# A nanobody against RsiV: which side chains suit this surface?

The surface in question is a patch of mostly loops, rich in histidine and aromatic side chains and bordered by acidic ones. It belongs to the anti-sigma-V factor RsiV from Bacillales, a protein that restrains the sigma factor SigV. The binder is a nanobody, which reaches its target mainly through three loops, CDR1, CDR2 and CDR3.

Target, RsiV: MKVSFPLPVQTIRFQAEGVRVYAPAVSGLTDSNVQNKINQTIEMQTKTLMNEQGYPKQASNLEMTGSYEIKTNQRAVLSLCLRNYAYIQGHAHGLTIIRSLTANTATGRFYLLHELFKPGSEYVTKISELIRIQIKERELPLLEPFAGIWPDQEFYISDKALVIYFQAYEITPYYVGLPMFPIPVYTLHNLIEEKSPLGAMLAE

Starting nanobody: QVQLVESGGGLVQAGGSLRLSCAASGFTIRYAYLAWYRQAPGKEREWVAAITGYSGRTKYADSVKGRFTISRDNAKNTVYLQMNSLKPEDTAVYYCYVSSEDEYWGQGTQVTVSA

In silico complex, binder last:
């Protein structure tokens, strides 16, 4: 039986007093072990993010709202963002954190940024150069000189773009939010590992 | 009201070490961008090191990388700068910087490295 894309997505809720967090679960895969691996990984990452933002340790003075967005669900690639907002009583504002996950749904493998590129490729240098151009063109205020990306910088895949992003306060002031830098996959084609999820986006 | 109180500066011989502290009040450092800057006489204030409140990732200026370590203690609401292998060119007033909704600066602490 052939797998049909996009895969069906169900919403899973994690609830407690002052806490409402939604996460995705996929269905429609023929290999139930792969499907379970994907869903268990998403659940683990959701709970880790909640813990990092104060649940349950600070539950008595915490408001938390979590949501998700599917960025790619095609060509056996699942790329998604978990968006989690937490407010601790007495602060002027809450803080939103985005954690993204990218998987090959045929294997259940999740990928770090470096795994999208050929071993030994200069992807860090190339991507950092492209981001510097966007910083200048968009006149983004920086908290510090931009030193480039980490080798496993946070990313997601949206259609034909690799989107590199930074958390609030990581390179820009709070009012900028979470800066995102879409990079068309074709600008990276020579560096991309063809069997990776990013390689899947090179096809017409 | 945000307050930043630096301490730990002083006079040290080249090759020595100092640890700077910046105690913060009025917010939790967990969600803030925290940095150290320095300013040598007759020079512009320069960025030295930073730690982000969410991930705890650290970043360093090339001139101090491998010698300086920024860290934080969320329970004490304090950020630190461990400065090892100090050189005379590290002589400066060191400032604690916080970016949250607003920008805040400490009053600075003098570090003097003698030959």
């Amino acid at each position: 039986m052939k797998v049909s894309f996009p895969l069906p997505v169900q919403t899973i809720r994690f609830q407690a007093e002052g806490v409402r967090v939604y996460a995705p679960a996929v269905s429609g895969l023929t290999d139930s072990n792969v499907q379970n691996k994907i869903n268990q990984t998403i659940e683990m990452q959701t709970k880790t993010l909640m813990n990092e933002q104060g649940y349950p340790k600070q539950a008595s003075n915490l408001e938390m709202t979590g949501s998700y967005e599917i960025k790619t669900n095609q060509r056996a690639v699942l790329s998604l963002c978990l968006r989690n907002y937490a407010y601790i009583q007495g602060h002027a504002h809450g803080l939103t954190i985005i954690r993204s996950l990218t998987a090959n749904t045929a294997t259940g493998r999740f990928y770090l940024l470096h795994e999208l590129f050929k071993p030994g490729s200069e992807y860090v240098t190339k991507i950092s150069e492209l981001i510097r151009i966007q910083i200048k063109e968009r006149e983004l205020p920086l908290l510090e000189p931009f030193a480039g990306i980490w080798p496993d910088q946070e990313f997601y895949i949206s259609d034909k773009a690799l989107v590199i992003y930074f958390q609030a306060y990581e390179i820009t002031p709070y009012y900028v939010g979470l800066p995102m830098f879409p990079i068309p996959v074709y600008t990276l084609h020579n560096l991309i590992e063809e069997k990776s999820p990013l390689g899947a986006m090179l096809a017409e | 009201q945000v307050q930043l109180v630096e301490s730990g500066g002083g006079l040290v011989q080249a090759g020595g070490s100092l640890r700077l502290s910046c105690a913060a009040s009025g917010f939790t450092i967990r969600y803030a961008y925290l940095a150290w800057y320095r300013q040598a006489p007759g020079k512009e204030r320069e960025w030295v090191a930073a730690i982000t409140g969410y991930s705890g990732r650290t970043k360093y200026a090339d001139s101090v990388k491998g010698r300086f370590t920024i860290s934080r203690d969320n329970a004490k609401n304090t950020v630190y700068l461990q400065m090892n292998s100090l050189k005379p060119e590290d002589t400066a007033v060191y400032y604690c910087y916080v970016s949250s909704e607003d920008e805040y600066w400490g009053q600075g602490t003098q570090v003097t490295v003698s030959a």

Both chains are numbered sequentially as shown, not by an antibody scheme. On the target, the patch includes a loop with His91, Ala92 and His93, nearby Leu95, the Leu143-Glu144-Pro145 stretch, Trp150, and a loop from Gln167 to Ile171. Everything below is computed, structures and outcomes alike: a model's score for the interface ranks each mutant, and no laboratory measurement is involved.

## 1. Leucine for Tyr33, phenylalanine for Arg57

What happens when the starting design, our first parent, takes leucine in place of Tyr33 in CDR1 and phenylalanine in place of Arg57 in CDR2?

The pair is predicted to diminish binding, so the parent stays. Neither design is placed reliably on the target, so no contacts can explain the drop. In chemical terms, the mutant gives up a hydroxyl and a positive charge for purely hydrophobic side chains, and the two losses cannot be separated.

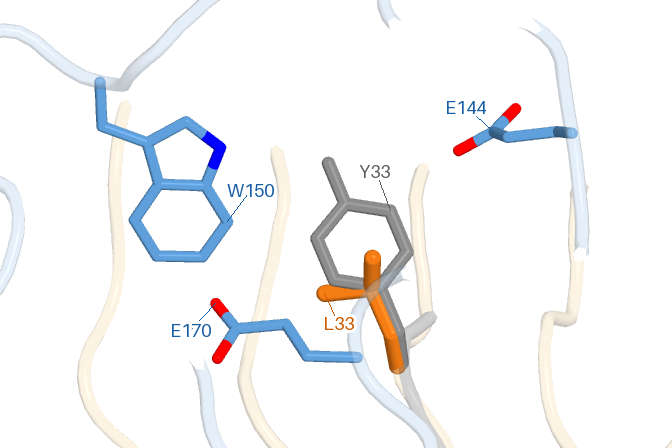
Leucine in place of the binder's Tyr33, with the old side chain gray, the new one orange and target residues Glu144, Trp150 and Glu170 blue; the old binder is laid onto the new pose. Only one of the repeated predictions is pictured each time, with dashes for its possible hydrogen bonds; the text goes by what most predictions agree on, which may be fewer bonds.

## 2. Histidine for Arg30, isoleucine for Tyr54, valine for Arg57

How does the same parent respond to histidine in place of Arg30 in CDR1, with isoleucine in place of Tyr54 and valine in place of Arg57 in CDR2?

This mutant is inferior by the score, and the parent is kept. Again neither design has a dependable pose, so the contacts are silent. Two arginines and an aromatic ring leave together, and none of the three mutations can be singled out.

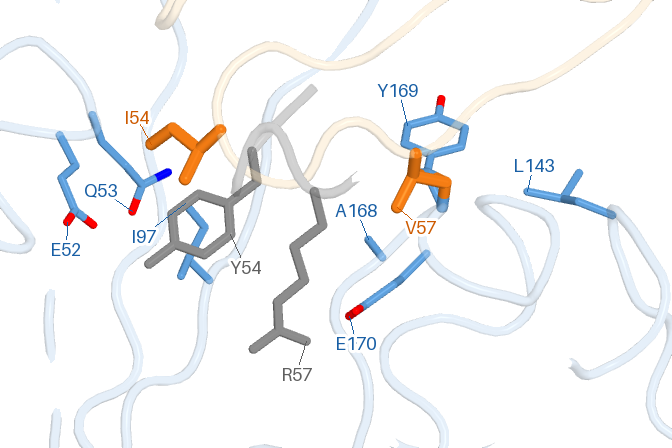
Isoleucine in place of Tyr54 and valine in place of Arg57 in the binder, near target residues including Leu143, Ala168, Tyr169 and Glu170.

## 3. Tyrosine for Arg57

Suppose only one residue changes: tyrosine in place of Arg57 in CDR2. Can an aromatic, polar side chain stand in for arginine?

The calculation disfavors it, and the parent remains. Because this mutation is alone, the loss belongs to position 57. No trustworthy contacts exist before or after, but the missing positive charge is a plausible cause, since the target has acidic residues in this region.

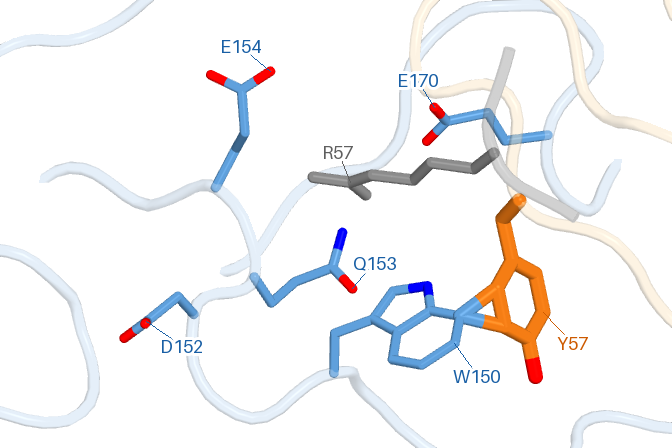
Tyrosine in place of the binder's Arg57, near target residues Trp150, Asp152, Glu154 and Glu170.

## 4. Arginine for Tyr54

What if a positive charge is added instead, with arginine in place of Tyr54 in CDR2?

The mutant is expected to be a weaker binder than the parent, which again stands. This is also a single mutation, so arginine itself is the poorer choice here. Without a reliable pose on either side, the reason stays open; the target's own Arg99 may lie close enough to repel it.

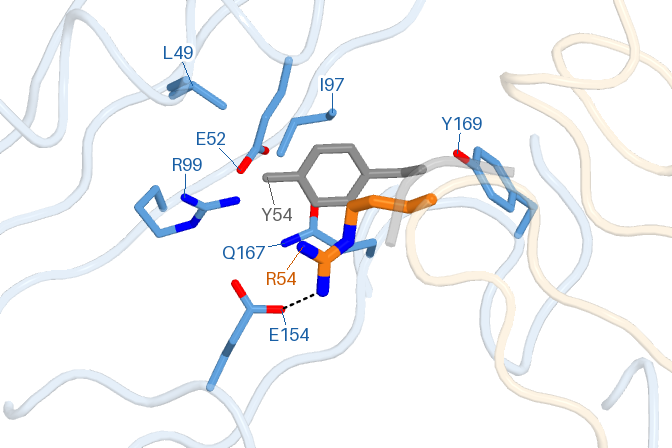
Arginine in place of the binder's Tyr54, near target residues Glu52, Arg99, Glu154 and Tyr169.

## 5. Asparagine for Thr28, leucine for Ala32

Still from the starting design, what do asparagine in place of Thr28 and leucine in place of Ala32, both in CDR1, do?

Together they are predicted to boost binding by a large margin, and both carry forward into a new parent. The interface now settles into a confident arrangement: Asn28 rests against His91, while Leu32 touches Ala92, His93 and Tyr169. Leucine probably helps by offering more hydrophobic surface than alanine, though this pair alone cannot divide the credit.

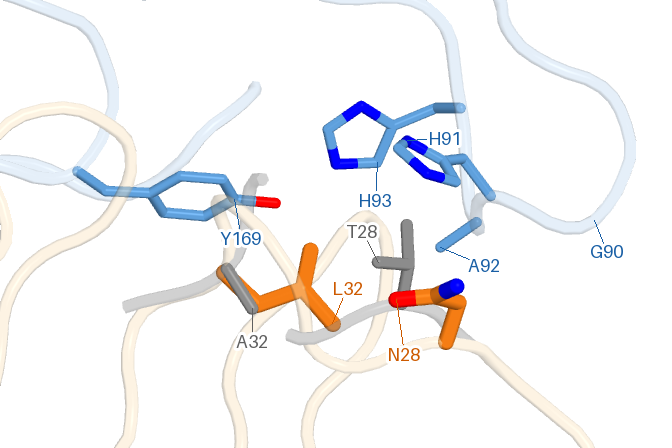
Leucine in place of Ala32 and asparagine in place of Thr28 in the binder, near target residues His91, Ala92, His93 and Tyr169.

## 6. Phenylalanine for Tyr54, aspartate for Ser100

The parent now has Asn28 and Leu32. How does it take phenylalanine in place of Tyr54 in CDR2 and aspartate in place of Ser100 in CDR3?

The combination is predicted to be very damaging, and the parent stays. There, Tyr54 hydrogen-bonds to the target's Glu52 and Arg99 and lies against Ile97, while Ser100 only grazes His93 and its neighbors. The mutant has no dependable pose. Phenylalanine lacks the hydroxyl needed for those hydrogen bonds, which may contribute, but aspartate's share is unknown.

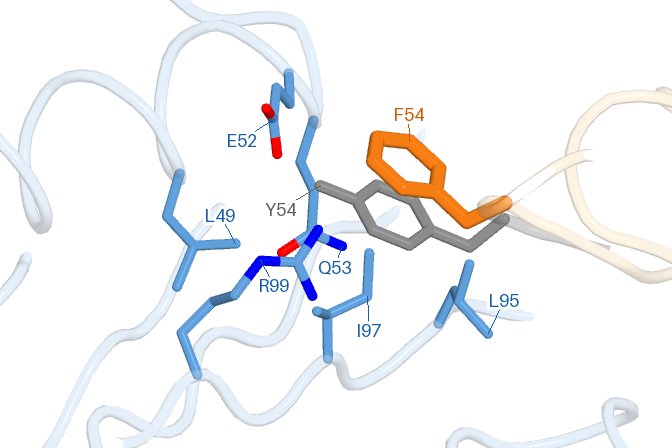
Phenylalanine in place of the binder's Tyr54, near target residues Glu52, Leu95, Ile97 and Arg99.

## 7. Serine for Arg30, glutamate for Tyr33, tryptophan for Arg57

What follows from serine in place of Arg30 and glutamate in place of Tyr33 in CDR1, plus tryptophan in place of Arg57 in CDR2?

The mutant ranks far below the parent, which is retained. In the parent, Arg30 touches His91; Tyr33 contacts Leu143 and Tyr169 and hydrogen-bonds to Glu144; Arg57 lies on Trp150 and forms a salt bridge with Glu170. None of this is reliably kept. Charge is the likely problem: a negative side chain arrives beside Glu144 as a positive one leaves Glu170. The three effects remain entangled.

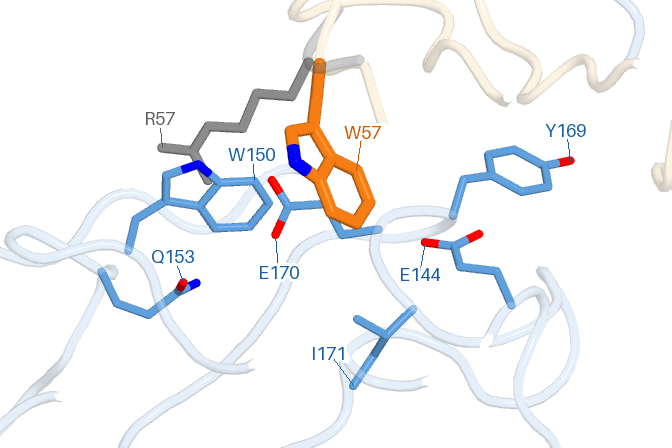
Tryptophan in place of the binder's Arg57, laid onto the earlier design's pose, near target residues Trp150, Tyr169 and Glu170.

## 8. Leucine for Tyr31, phenylalanine for Tyr33, glutamate for Tyr54

Three tyrosines change at once: leucine in place of Tyr31 and phenylalanine in place of Tyr33 in CDR1, and glutamate in place of Tyr54 in CDR2. What is the result?

It is strongly disfavored by the calculation, and the parent holds. Tyr31 hydrogen-bonds to the backbone of the target's Glu52 and touches His91 and Leu95; Tyr33 hydrogen-bonds to Glu144; Tyr54 does so to Glu52 and Arg99. The mutant loses its confident pose. All three mutations remove a hydroxyl that is in use, a likely shared cause, though no single one can be blamed.

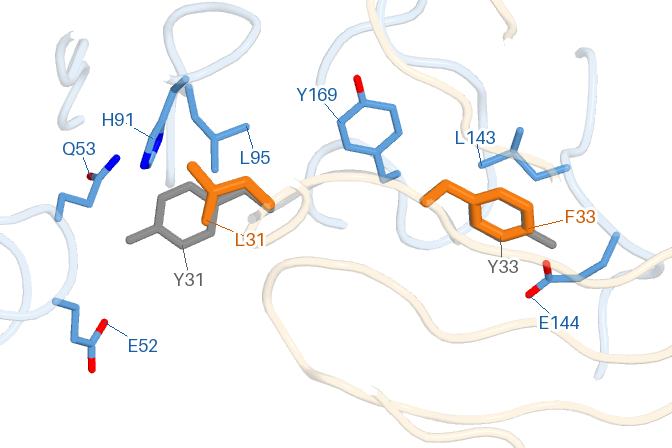
Leucine in place of Tyr31 and phenylalanine in place of Tyr33 in the binder, near target residues Glu52, His91, Leu95 and Glu144.

## 9. Histidine for Tyr54, valine for Lys59, arginine for Tyr97

Can the parent accept histidine in place of Tyr54 and valine in place of Lys59 in CDR2, along with arginine in place of Tyr97 in CDR3?

Predicted binding drops, and the parent is unchanged. His54 keeps the contacts with Ile97 and Arg99 but not those with Glu52. Lys59 had a salt bridge with Glu144 and a hydrogen bond to the backbone of Glu170; Val59 merely brushes Trp150. Arg97 adds only marginal contact, and the unmutated Arg57 loses its salt bridge with Glu170. Uncharged valine cannot replace lysine's salt bridge, probably part of the cost.

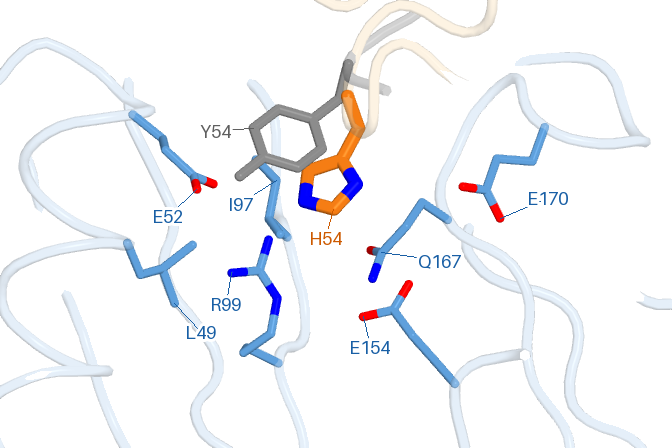
Histidine in place of the binder's Tyr54, near target residues Glu52, Ile97, Arg99 and Glu170.

## 10. Threonine for Asn28, glycine for Asp102, aspartate for Glu103

What if position 28 returns to threonine, in place of Asn28, while glycine replaces Asp102 and aspartate replaces Glu103 in CDR3?

The set is predicted to be tolerated, with a score about level with the parent's, so nothing is carried forward. Thr28 still meets His91 and gains a hydrogen bond to the backbone of Gly90, while Arg30 loses its contact with His91. Positions 102 and 103 have no steady contact in either design, which probably explains why they matter little.

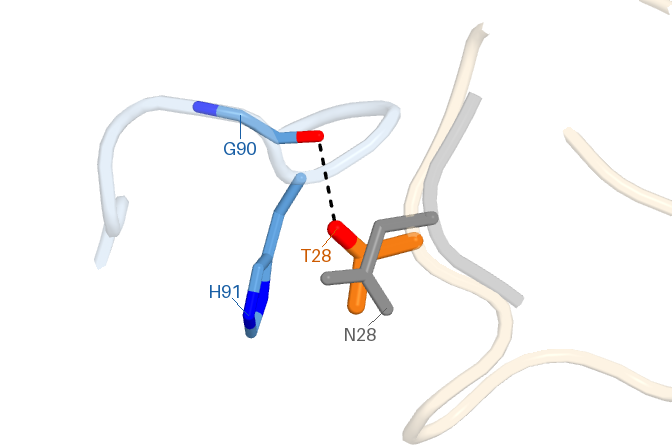
Threonine in place of the binder's Asn28, near target residues Gly90 and His91.

## 11. Histidine for Ser55

Does a larger, aromatic side chain help in CDR2, with histidine in place of Ser55?

It is inferior by the score, and the parent survives. Ser55 hardly meets Glu170, whereas His55 hydrogen-bonds to Glu154 and rests against it. Meanwhile Arg30 loses His91 and Leu32 loses His93. The new contact may come at the expense of the CDR1 ones, so a gained hydrogen bond need not mean a better interface.

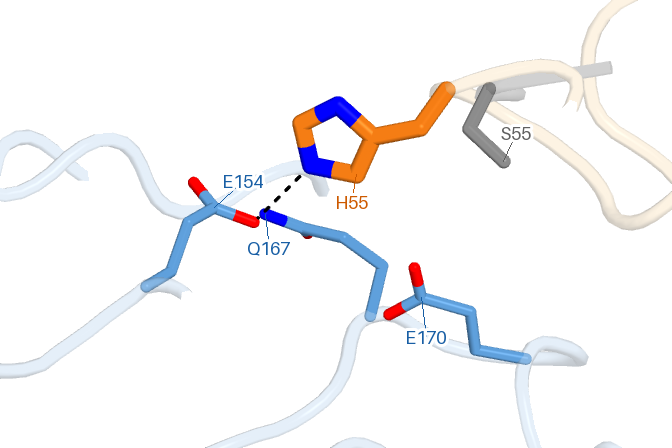
Histidine in place of the binder's Ser55, near target residues Glu154, Gln167 and Glu170.

## 12. Asparagine for Tyr31, serine for Tyr54, threonine for Ser55

How does the parent fare with asparagine in place of Tyr31 in CDR1, and serine in place of Tyr54 and threonine in place of Ser55 in CDR2?

This mutant is superior by the score, and all three mutations enter the new parent. Asn31 hydrogen-bonds to His91 and touches Leu95. Ser54 gives up Glu52 and Arg99 but meets Leu95 and hydrogen-bonds to the backbone of Ala168; Thr55 reaches Gln167 and Glu170. Elsewhere, Thr52 now touches Tyr169, and Ser99 hydrogen-bonds to it through its own backbone. Smaller polar side chains may allow a closer fit, but the gain belongs to the trio.

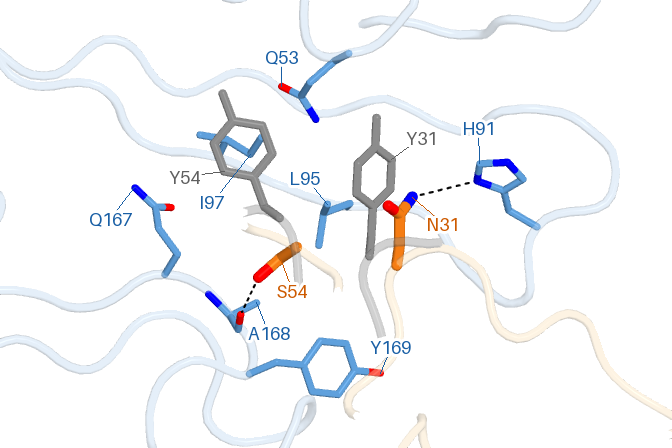
Serine in place of Tyr54 and asparagine in place of Tyr31 in the binder, near target residues His91, Leu95, Ala168 and Tyr169.

## 13. Methionine for Leu32

Is any flexible hydrophobic side chain good enough in CDR1, say methionine in place of Leu32?

By prediction this is severely damaging, and the parent keeps Leu32. Leucine touches Ala92, His93 and Tyr169; with methionine, the confident pose disappears. Since this is a single mutation, the loss is methionine's. Both residues are hydrophobic, so shape is the likelier issue: methionine is longer and unbranched.

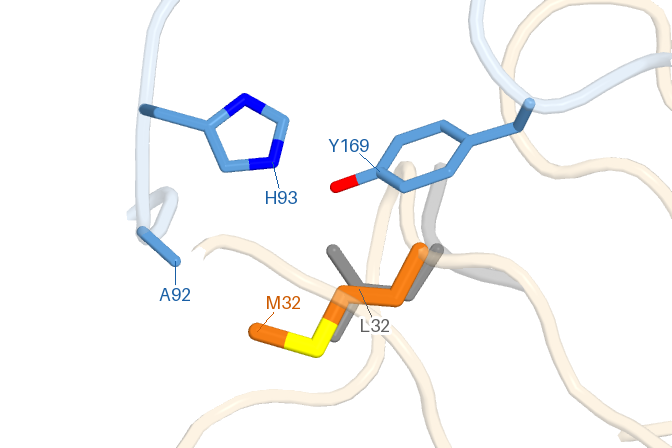
Methionine in place of the binder's Leu32, near target residues Ala92, His93 and Tyr169.

## 14. Phenylalanine for Leu32, asparagine for Tyr33, tyrosine for Arg57

What becomes of the parent with phenylalanine in place of Leu32 and asparagine in place of Tyr33 in CDR1, and tyrosine in place of Arg57 in CDR2?

It is expected to be a much weaker binder, and the parent stays. The mutations disturb Leu32's hydrophobic contacts, Tyr33's hydrogen bonds to Glu144 and the backbone of Leu143, and Arg57's salt bridge with Glu170. No reliable pose remains. Losing the arginine's charge is one probable cause among three changes.

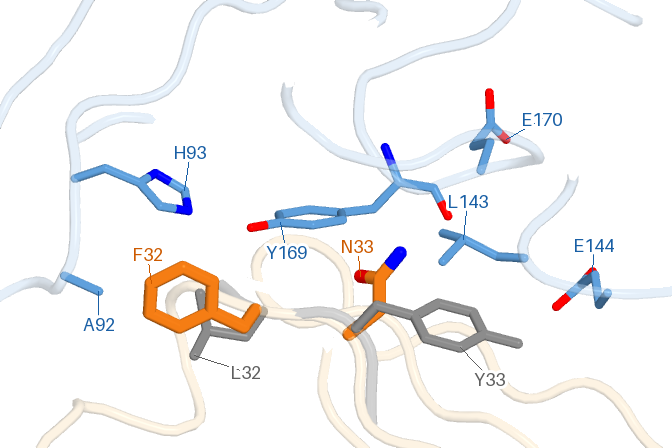
Asparagine in place of Tyr33 and phenylalanine in place of Leu32 in the binder, laid onto the earlier design's pose, near target residues His93, Leu143, Glu144 and Tyr169.

## 15. Threonine for Arg30

Finally for CDR1, what does threonine in place of Arg30 do on its own?

The change is predicted to be advantageous, and Thr30 joins the parent. Both side chains rest against His91, so the listed contacts do not explain the gain. One possibility is that the arginine's positive charge, with no acidic partner here, brings little benefit.

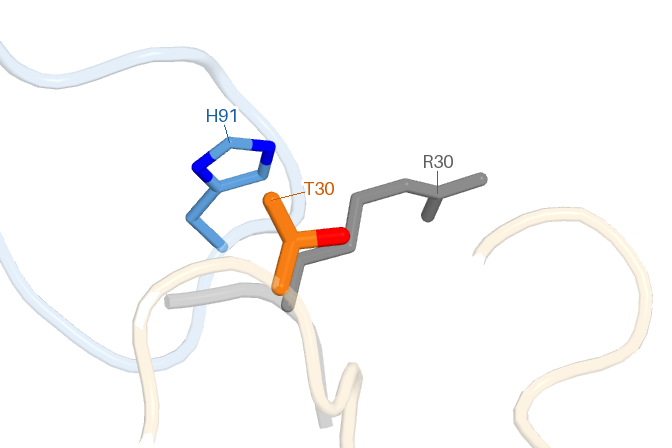
Threonine in place of the binder's Arg30, near target residue His91.

## The overall best

The best design is this last parent, predicted to be far superior to the start. It carries Asn28, Thr30, Asn31, Leu32, Ser54 and Thr55.

Best nanobody: QVQLVESGGGLVQAGGSLRLSCAASGFNITNLYLAWYRQAPGKEREWVAAITGSTGRTKYADSVKGRFTISRDNAKNTVYLQMNSLKPEDTAVYYCYVSSEDEYWGQGTQVTVSA

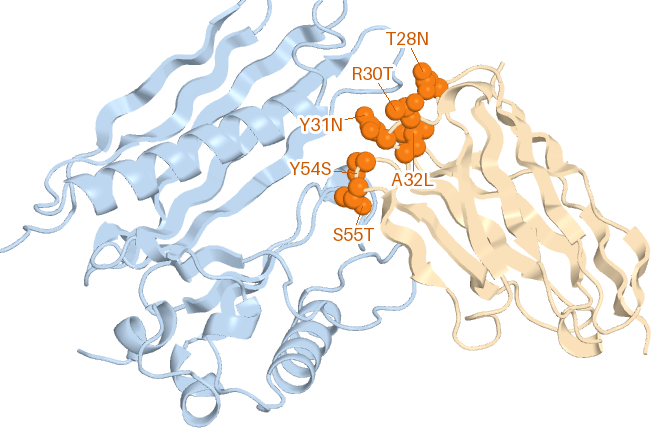
The whole complex, with the target pale blue, the binder pale orange, and the side chains that differ from the start shown as orange spheres.

## What this target wants from a binder

The predictions favor a compact hydrophobic side chain at position 32, against Ala92, His93 and Tyr169. Leucine serves; methionine alone fails badly, and phenylalanine fails in company.

They also favor positive charge opposite the acidic residues. Arg57 pairs with Glu170 and lies on Trp150; tyrosine alone is worse there, and phenylalanine, valine and tryptophan all sit in losing combinations. Lys59 pairs with Glu144, though its only replacement, valine, was tested alongside others. Tyr33 is best left alone: it joins Leu143, Glu144 and Tyr169, and leucine, glutamate, phenylalanine and asparagine each appear in losing mutants, never singly.

Around His91 and Leu95, small polar side chains do well. Thr30 beats arginine on its own, Asn31 arrives in a winning trio, and position 28 seems to accept asparagine or threonine. In CDR2, Ser54 and Thr55 belong to that same trio, while arginine at 54 and histidine at 55 each lose alone.

What to avoid, then, is removing the positive charges, placing a negative one near Glu144, or swapping Leu32 for a merely similar residue. A new contact is no guarantee either, as His55 shows. All of this remains prediction; whether any of these designs binds is unknown.